Target, a DUF6894 domain-containing protein from Caulobacter: MTTFHFDIDSDGAATTEQVDAADAPAAIRQALLLVSEILRDHALCDHTAISLRISVRSQDEQVVWQGSARGLQPVVEDNDVKDPGETRADRPGSNPL

Starting antibody Fv: VH: QVQLQESGPGLVKPSETLSLTCTVSGFSISVHDLHWVRQAPGKGLEWLGVIYSGGTTNYNTPFTSRLTISVDTSKNQFSLKLSSVTAADTAVYYCARGFLRTLSHWGQGTLVTVSS VL: EIVLTQSPDFQSVTPKEKVTITCRASQSVGSYLHWYQQKPDQSPKLLIKHASQSASGIPSRFSGSGSGTDFTLTINSLEAEDAATYYCQQSNSYPYTFGQGTKLEIK

Co-folded model of the target and the binder:
């Protein structure tokens, strides 16, 4: 077993976690598990926006893997059809990040 | 350093609501699921439920009608409410931090006695 | 729900001996089987995660093995401070469940 560090920025909240694993591939699989749990939580809570960055660092401070997930609901501008004042409105996501 | 601490009344009357708060420090609750586990005196551990930072919950089947877990990220707190308690709900209640599908850190536990 | 059955329920052991505790799941939990130590009047403490990985700060005399349905916790060269109750726990699926516990005492 050796020590890895997960540097995680989830929707602006940054943290570092220590994770012991046999080697870098094993640590990377645990990082993928973490990402999958965060994505599942967003989906189940109807949170369509996400900003996630994760890095796996080895004991000697080398980044051995990075992952990210980003989803934003775009803002749709009203393309003005000045035909009797009709407008379109963009619907923001239910929980913007 | 990671810390969790339970607080709340140690005595609750039958049919009333048991209410506990867990205060956390030393970690960001944004990347951790938060759990409640209980242990009746002299008995084993019983998982009650989980809340994720986004608000998703999962409750153990016997408790789905009586249990509410909630989180207040601004206070670094999450809470448990268990309604309609009986003597069978007398236990030490633990809060715990989830990480990578483990219960990585536990509070010290608080005894709640349900008695007339 | 997944039932975890530990063996033995209780064991009285001599210091320096090897102790083996088993946990059997009623259906496969893959590697999502964890071991906790609970000393008298204390909270549970994570010992082994994901079947075989030591938690941070755990003495090397503790090891775990198994996958699927059959799991083992081993304490190599038991020490007096290891007197405790040991629980297995699965997180393959909700609800999370614990084994009934194994109490170790020192002769």
């Amino acid at each position: 077993m050796t020590t890895f560090h997960f540097d995680i920025d989830s929707d602006g909240a940054a943290t570092t976690e220590q994770v012991d694993a046999a080697d870098a591939p094993a640590a990377i699989r645990q990082a993928l598990l973490l990402v999958s749990e965060i994505l599942r939580d967003h989906a189940l809570c109807d949170h369509t926006a996400i900003s996630l960055r994760i890095s796996v660092r080895s004991q000697d401070e080398q980044v051995v893997w990075q992952g990210s997930a980003r989803g934003l609901q775009p803002v749709v501008e009203d393309n003005d059809v000045k035909d009797p004042g009709e407008t379109r409105a963009d619907r923001p996501g239910s929980n913007p990040l | 350093q990671v810390q969790l601490q339970e607080s709340g009344p140690g005595l609750v009357k039958p049919s009333e609501t048991l209410s506990l708060t867990c205060t956390v420090s030393g970690f960001s609750i944004s990347v951790h699921d938060l759990h409640w586990v209980r242990q009746a005196p002299g008995k084993g551990l019983e998982w009650l439920g989980v809340i994720y930072s986004g608000g998703t919950t999962n409750y153990n089947t016997p408790f789905t009608s009586r249990l509410t877990i909630s989180v207040d990220t601004s206070k670094n707190q999450f809470s448990l409410k268990l309604s309609s308690v009986t003597a069978a709900d007398t236990a030490v209640y633990y809060c715990a931090r989830g990480f990578l599908r483990t219960l990585s850190h536990w509070g010290q536990g608080t005894l709640v006695t349900v008695s007339s | 729900e997944i039932v975890l059955t530990q063996s033995p329920d209780f064991q009285s052991v001599t210091p320096k001996e090897k102790v083996t505790i088993t946990c059997r799941a009623s259906q496969s939990v893959g590697s999502y089987l964890h071991w906790y130590q609970q000393k008298p009047d204390q909270s549970p403490k994570l010992l082994i995660k994901h079947a075989s990985q030591s938690a941070s700060g755990i003495p090397s005399r503790f090891s775990g093995s198994g996958s699927g349905t059959d799991f083992t916790l081993t304490i190599n060269s038991l020490e007096a401070e290891d007197a405790a109750t040991y629980y297995c726990q699965q997180s393959n699926s909700y609800p999370y469940t614990f084994g009934q516990g194994t109490k170790l005492e020192i002769k």

Binder residues carry the prefix HC (heavy chain) or LC (light chain), and unprefixed residues belong to the target. Numbering runs sequentially along each chain and follows no antibody scheme. The structures and binding outcomes described here are all computed, not measured.

The site combines a helical stretch of the target, from Q30 to C45, with neighbouring strands and loops. In the starting design, CDR-H2 meets D41 and L44, while HC H32 and HC R97 engage E17. HC F99 and HC L100 cover the hydrophobic V19 and L34, HC R101 pairs with E37, and LC Q53 reaches M1 and Q30.

## Mutant 1: HC G54M

Consider HC G54M, in CDR-H2. It is predicted to help binding greatly. Glycine offers only a backbone hydrogen bond to D41, whereas methionine keeps that bond and lies against D41, H42, C45 and H47. The backbones of HC S53 and HC T56 also bond to D41, and HC V31 gains I8, although HC T56 leaves L44. The long, flexible side chain probably fills unused surface and steadies the loop. This mutant becomes the current lead.

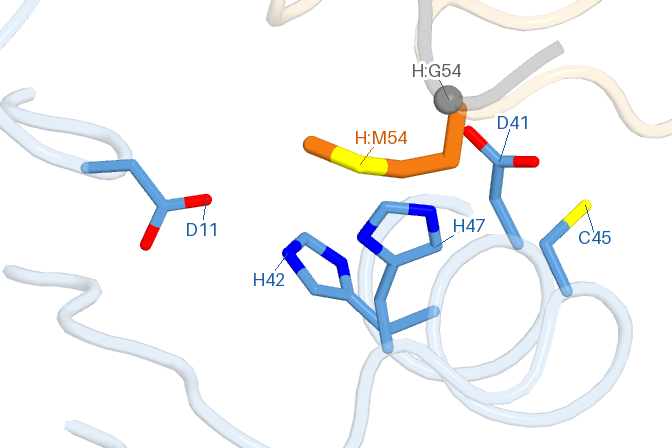
HC G54M, with the old side chain in gray, the new one in orange, and target D41, H42, C45 and H47 in blue. In every panel, a dashed line is a polar contact in that particular model; only those that persist from model to model count as bonds in the text.

## Mutant 2: HC M54N+R101L

Due to HC M54N+R101L, the modelled interaction is severely undermined. No reliable binding geometry emerges. Asparagine is shorter and more polar than the methionine it replaces, and leucine removes a CDR-H3 positive charge that only grazes L33 and E37 in the current lead. Either change could be responsible.

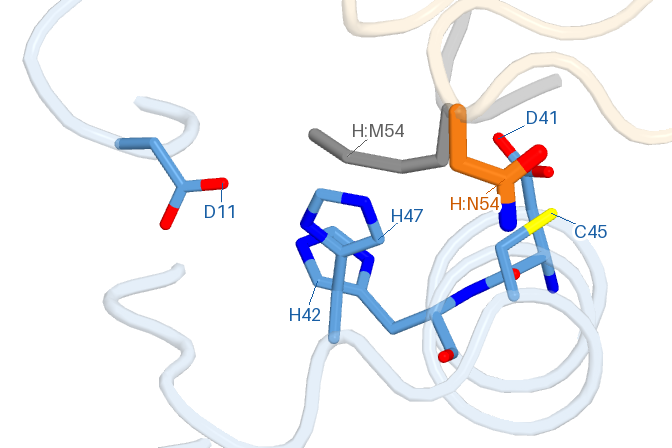
HC M54N, laid onto the earlier design's pose, near target D41, H42, C45 and H47.

## Mutant 3: HC S30N+Y52A

It would seem that HC S30N+Y52A leaves predicted affinity much lower. In CDR-H1, asparagine turns a marginal contact into a hydrogen bond with the S10 backbone. In CDR-H2, alanine gives up most of the tyrosine's packing against D41. The binder shifts, HC S53 and HC M54 lose their backbone bonds to D41, and the acidic HC D33 now lies near D41 instead of E37. Loss of the ring is a plausible cause, though it is not tested alone.

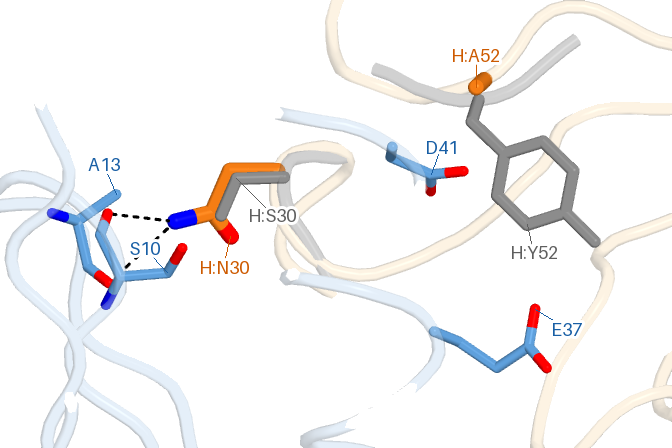
HC S30N+Y52A with target S10, A13, E37 and D41.

## Mutant 4: HC G55L+R97Y

The HC G55L+R97Y substitutions sharply reduce predicted affinity, and the complex cannot be modelled with confidence. Tyrosine cannot reproduce the CDR-H3 arginine's salt bridge with E17, and leucine adds bulk where a CDR-H2 glycine skims D41 and C45. Lost charge pairing, crowding or both may be at work.

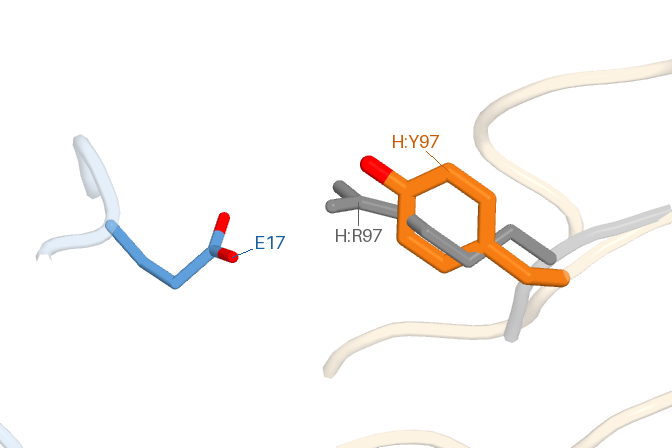
HC R97Y, superimposed on the earlier pose, beside target E17.

## Mutant 5: HC L100I

Take HC L100I, in CDR-H3. It is predicted to hurt binding badly. Leucine rests on V19 and Q30, while isoleucine keeps Q30 but exchanges V19 for L33 and L34. Elsewhere, HC T56 regains L44 and HC S53 loses its bond to D41. Branching closer to the backbone appears to cost the reach from the helix across to the strand.

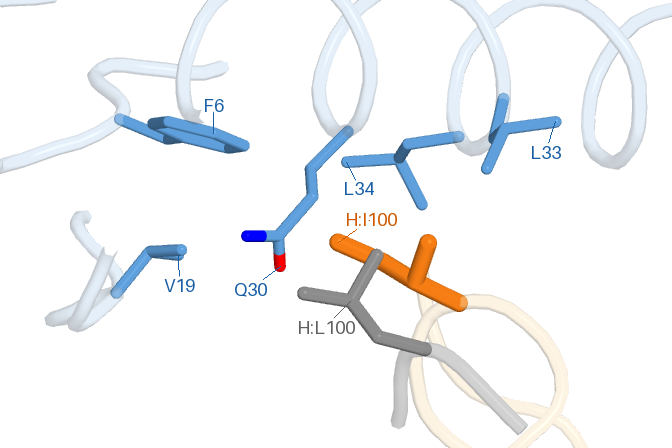
HC L100I among target V19, Q30, L33 and L34.

## Mutant 6: HC Y52K+M54T

With HC Y52K+M54T, the computed interaction is weakened. Lysine preserves packing against D41 and adds a salt bridge to it, but threonine loses H42, H47 and the backbone bond to D41. The binder shifts, drawing CDR-H1 off I8 and I38 and bringing HC D33 near the like-charged D41. The new charge pair apparently cannot offset these losses.

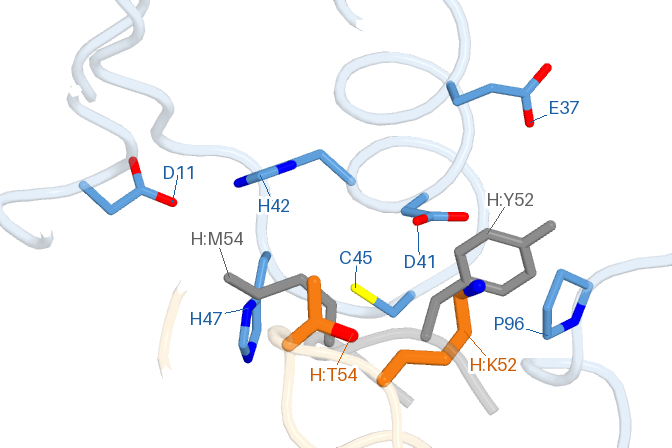
HC Y52K+M54T with target E37, D41, H42, C45 and H47.

## Mutant 7: HC T56N

HC T56N appears to leave predicted affinity lower. This CDR-H2 threonine bonds to D41 through both backbone and side chain. Asparagine still hydrogen-bonds to D41 and reaches L44 and C45, but its own backbone bond disappears, as does that of HC S53. The loop's close fit around D41 may matter more than the extra reach.

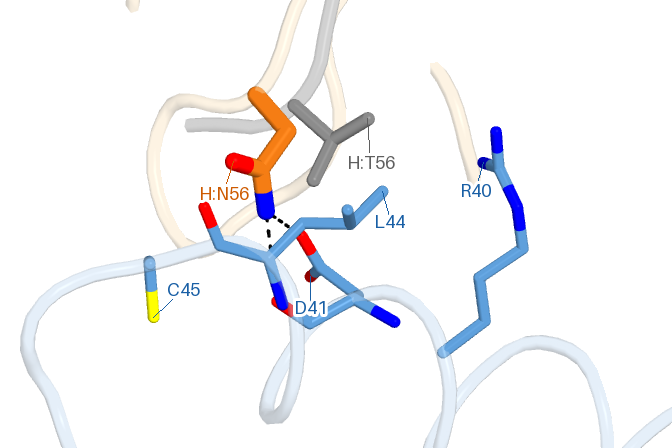
HC T56N beside target R40, D41, L44 and C45.

## Mutant 8: HC M54H

The HC M54H substitution reduces predicted affinity. Histidine keeps the backbone bond and touches the same residues as methionine, so the contacts do not explain the drop. A flexible, nonpolar chain may simply fit this surface better than a rigid, polar ring.

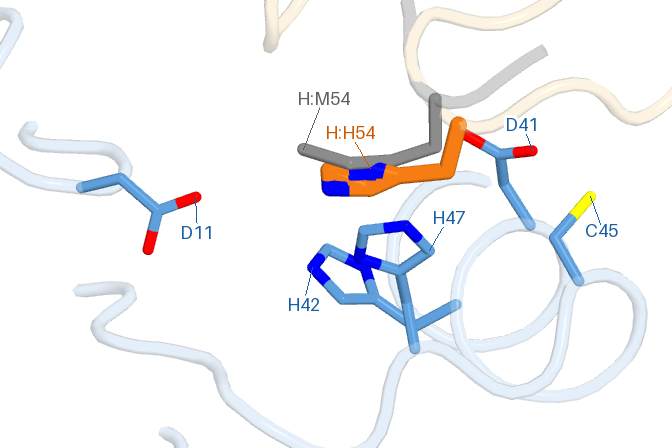
HC M54H with target D41, H42, C45 and H47.

## Mutant 9: HC L100F

Consider HC L100F. It is expected to hurt binding severely, and it yields no dependable model of the complex. Phenylalanine remains hydrophobic, but its ring may be too large for the space that leucine occupies between V19 and Q30.

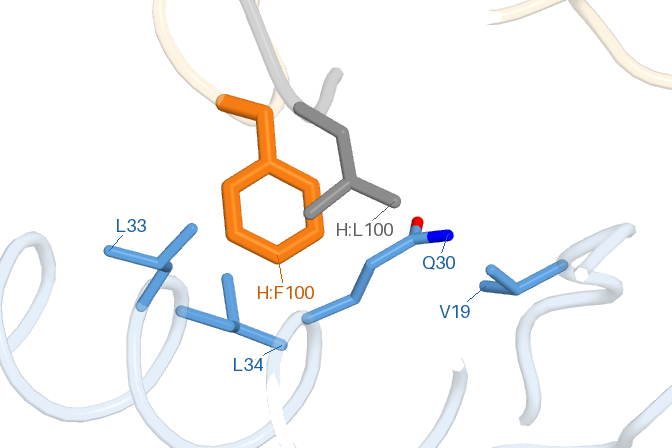
HC L100F near target V19, Q30, L33 and L34.

## Mutant 10: HC V31I

With HC V31I, the modelled interaction is essentially undisturbed. Both side chains at this CDR-H1 position sit against I8, T15 and I38. The extra carbon seems to be tolerated without finding a new partner, and the current lead keeps valine.

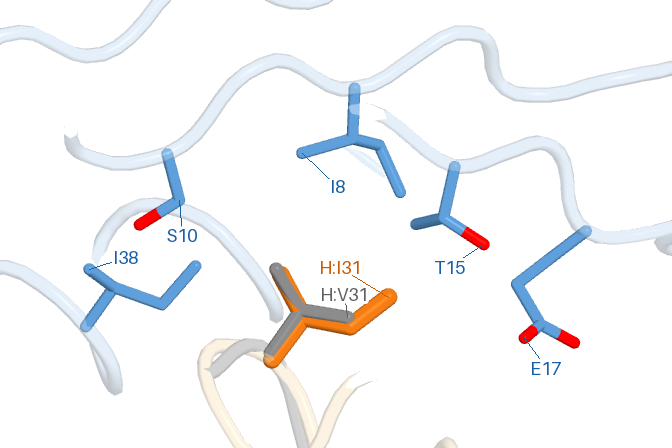
HC V31I with target I8, T15 and I38.

## Mutant 11: HC F27I+G55A

It would seem that HC F27I+G55A leaves predicted affinity far lower, with no convincing placement on the target. HC F27 has no stable target contact but may support the shape of CDR-H1. HC G55, at the edge of D41 and C45, may allow a turn that alanine resists. The two effects cannot be separated.

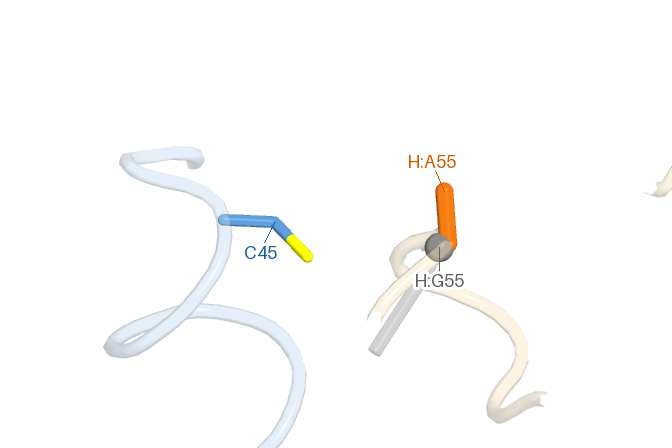
HC G55A, laid onto the earlier pose, beside target C45.

## Mutant 12: HC L100Y

The HC L100Y substitution greatly reduces predicted affinity. As with phenylalanine, the bound arrangement is uncertain. This strengthens the inference that leucine's place against V19 and Q30 does not accommodate an aromatic ring.

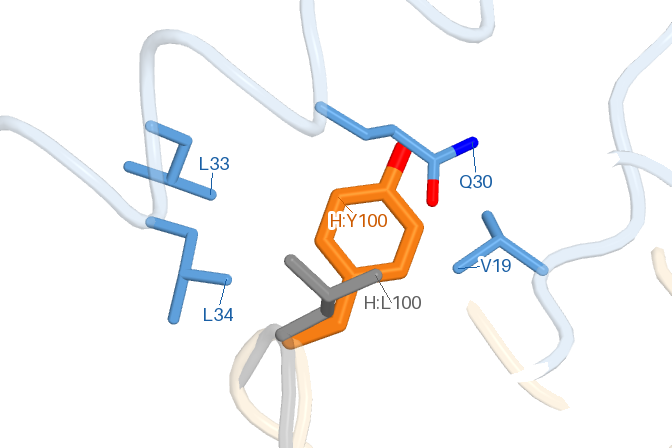
HC L100Y, superimposed on the earlier pose, among target V19, Q30, L33 and L34.

## Mutant 13: HC V31D

Take HC V31D. It is predicted to hurt binding badly, leaving no trustworthy complex to inspect. Aspartate would bring a charge to valine's largely nonpolar contact with I8, T15 and I38, where shedding its bound water is probably costly.

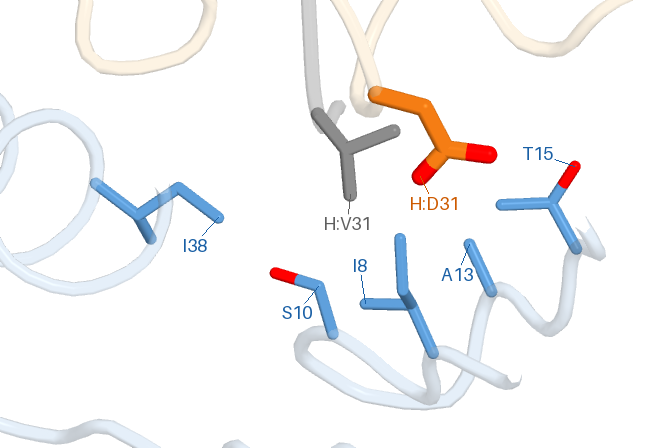
HC V31D, laid onto the earlier pose, near target I8, T15 and I38.

## Mutant 14: HC S30R+N58D

Due to HC S30R+N58D, the predicted interaction is reinforced. Arginine lies against A13, which serine only brushed. In CDR-H2, aspartate forms a salt bridge with R40, where asparagine had no lasting contact. HC T56 gains L44, HC V31 trades I38 for E17, and HC R97 loses its salt bridge to E17. Either the new packing or the new charge pair could drive the gain, and both mutations pass into the current lead.

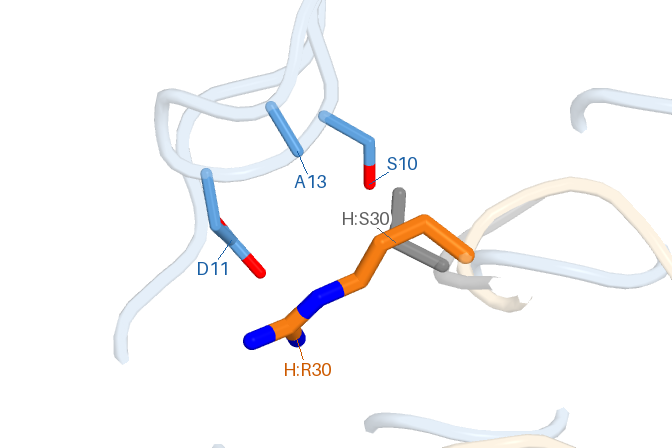
HC S30R with target S10, D11 and A13.

## Mutant 15: HC T56S

HC T56S appears to leave predicted affinity about where it was. Serine loses a bond to the backbone of D41 but retains the other hydrogen bonding and the packing against D41 and L44. Given the asparagine result, a small hydroxyl side chain seems to suit this position. The current lead keeps threonine.

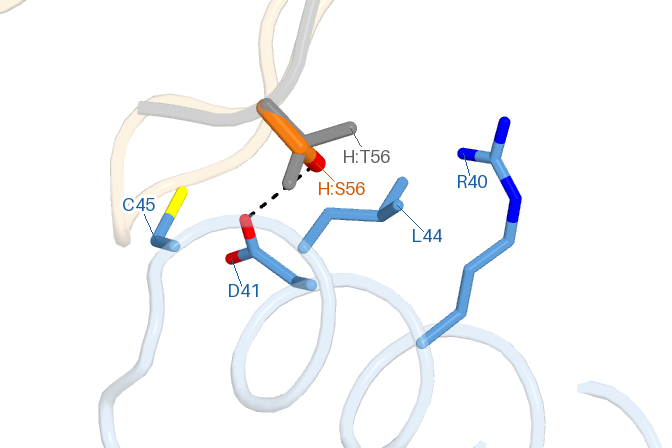
HC T56S beside target R40, D41, L44 and C45.

## Mutant 16: LC A55L

The LC A55L substitution, in CDR-L2, enhances predicted affinity. Alanine has no persistent target contact, and leucine only grazes D20. However, LC K49 gains hydrogen bonds to Q30 and the D20 backbone, and the salt bridge between HC R97 and E17 returns. The benefit is probably indirect, with the larger side chain settling its neighbours against the target. This mutant becomes the current lead.

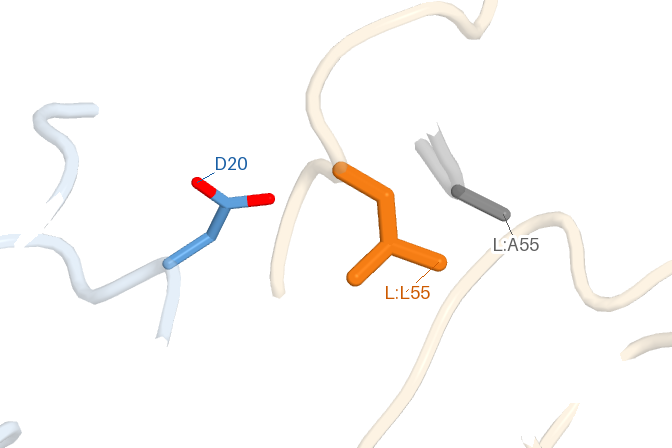
LC A55L near target D20.

## Mutant 17: LC K49H+H50Q

Consider LC K49H+H50Q, where the framework meets CDR-L2. The pair is predicted to hurt binding greatly. Histidine, shorter than lysine, loses the hydrogen bonds to D20 and Q30, and glutamine retains little of the original histidine's packing against Q30. LC S56 also releases its bond to D20, and HC L100 leaves L34. A looser hold around D20 and Q30 is the likely cause, though neither mutation is isolated.

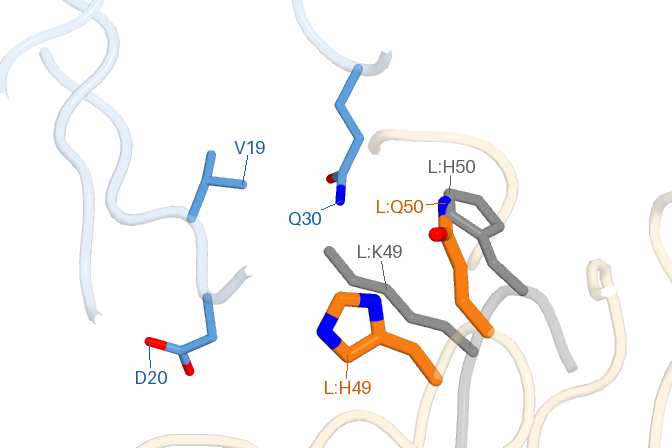
LC K49H+H50Q with target V19, D20 and Q30.

## Mutant 18: LC Q53W

Due to LC Q53W, the modelled interaction is strongly undermined. This CDR-L2 glutamine rests on M1 and A21, whereas tryptophan moves to A26 and Q30. LC H50 loses Q30, LC S54 loses M1, and HC S53 loses its bond to D41. The bulky ring seems to win its contacts by displacing existing ones.

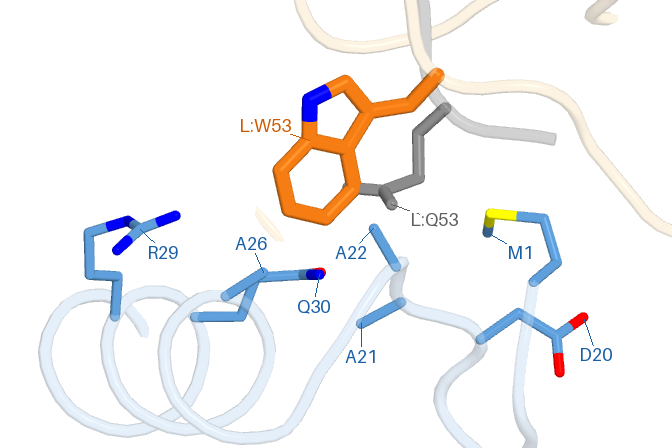
LC Q53W among target M1, A21, A26 and Q30.

## The resulting design

The best design overall carries HC S30R+G54M+N58D and LC A55L. It is predicted to bind far better than the start, and its interface is modelled with confidence.

Final sequence: VH: QVQLQESGPGLVKPSETLSLTCTVSGFSIRVHDLHWVRQAPGKGLEWLGVIYSMGTTDYNTPFTSRLTISVDTSKNQFSLKLSSVTAADTAVYYCARGFLRTLSHWGQGTLVTVSS VL: EIVLTQSPDFQSVTPKEKVTITCRASQSVGSYLHWYQQKPDQSPKLLIKHASQSLSGIPSRFSGSGSGTDFTLTINSLEAEDAATYYCQQSNSYPYTFGQGTKLEIK

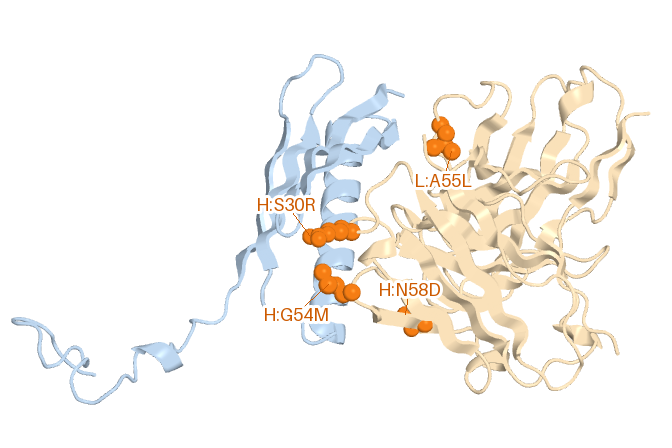
The whole final complex, with the target in pale blue, the binder in pale orange and the side chains that differ from the start as orange spheres.

## What the target wants from a binder

The predictions favor a CDR-H2 loop that hydrogen-bonds closely around D41, with methionine at HC 54 extending to H42, C45 and H47, and threonine or serine at HC 56. Aspartate at HC 58, facing R40, and arginine at HC 30, against A13, are favored as a pair. The nonpolar patches suit aliphatic residues: valine or isoleucine at HC 31, and specifically leucine at HC 100. Around them, HC R97 and HC R101 complement E17 and E37, while leucine at LC 55 appears to support the light chain's hold on D20 and Q30.

The predictions disfavor aromatic rings or isoleucine at HC 100, aspartate at HC 31, histidine at HC 54, asparagine at HC 56 and tryptophan at LC 53. They also argue for keeping HC Y52, HC G55, LC K49 and LC H50, although that evidence comes only from double mutants. New contacts tend not to pay when they cost the CDR-H2 backbone its bonds to D41.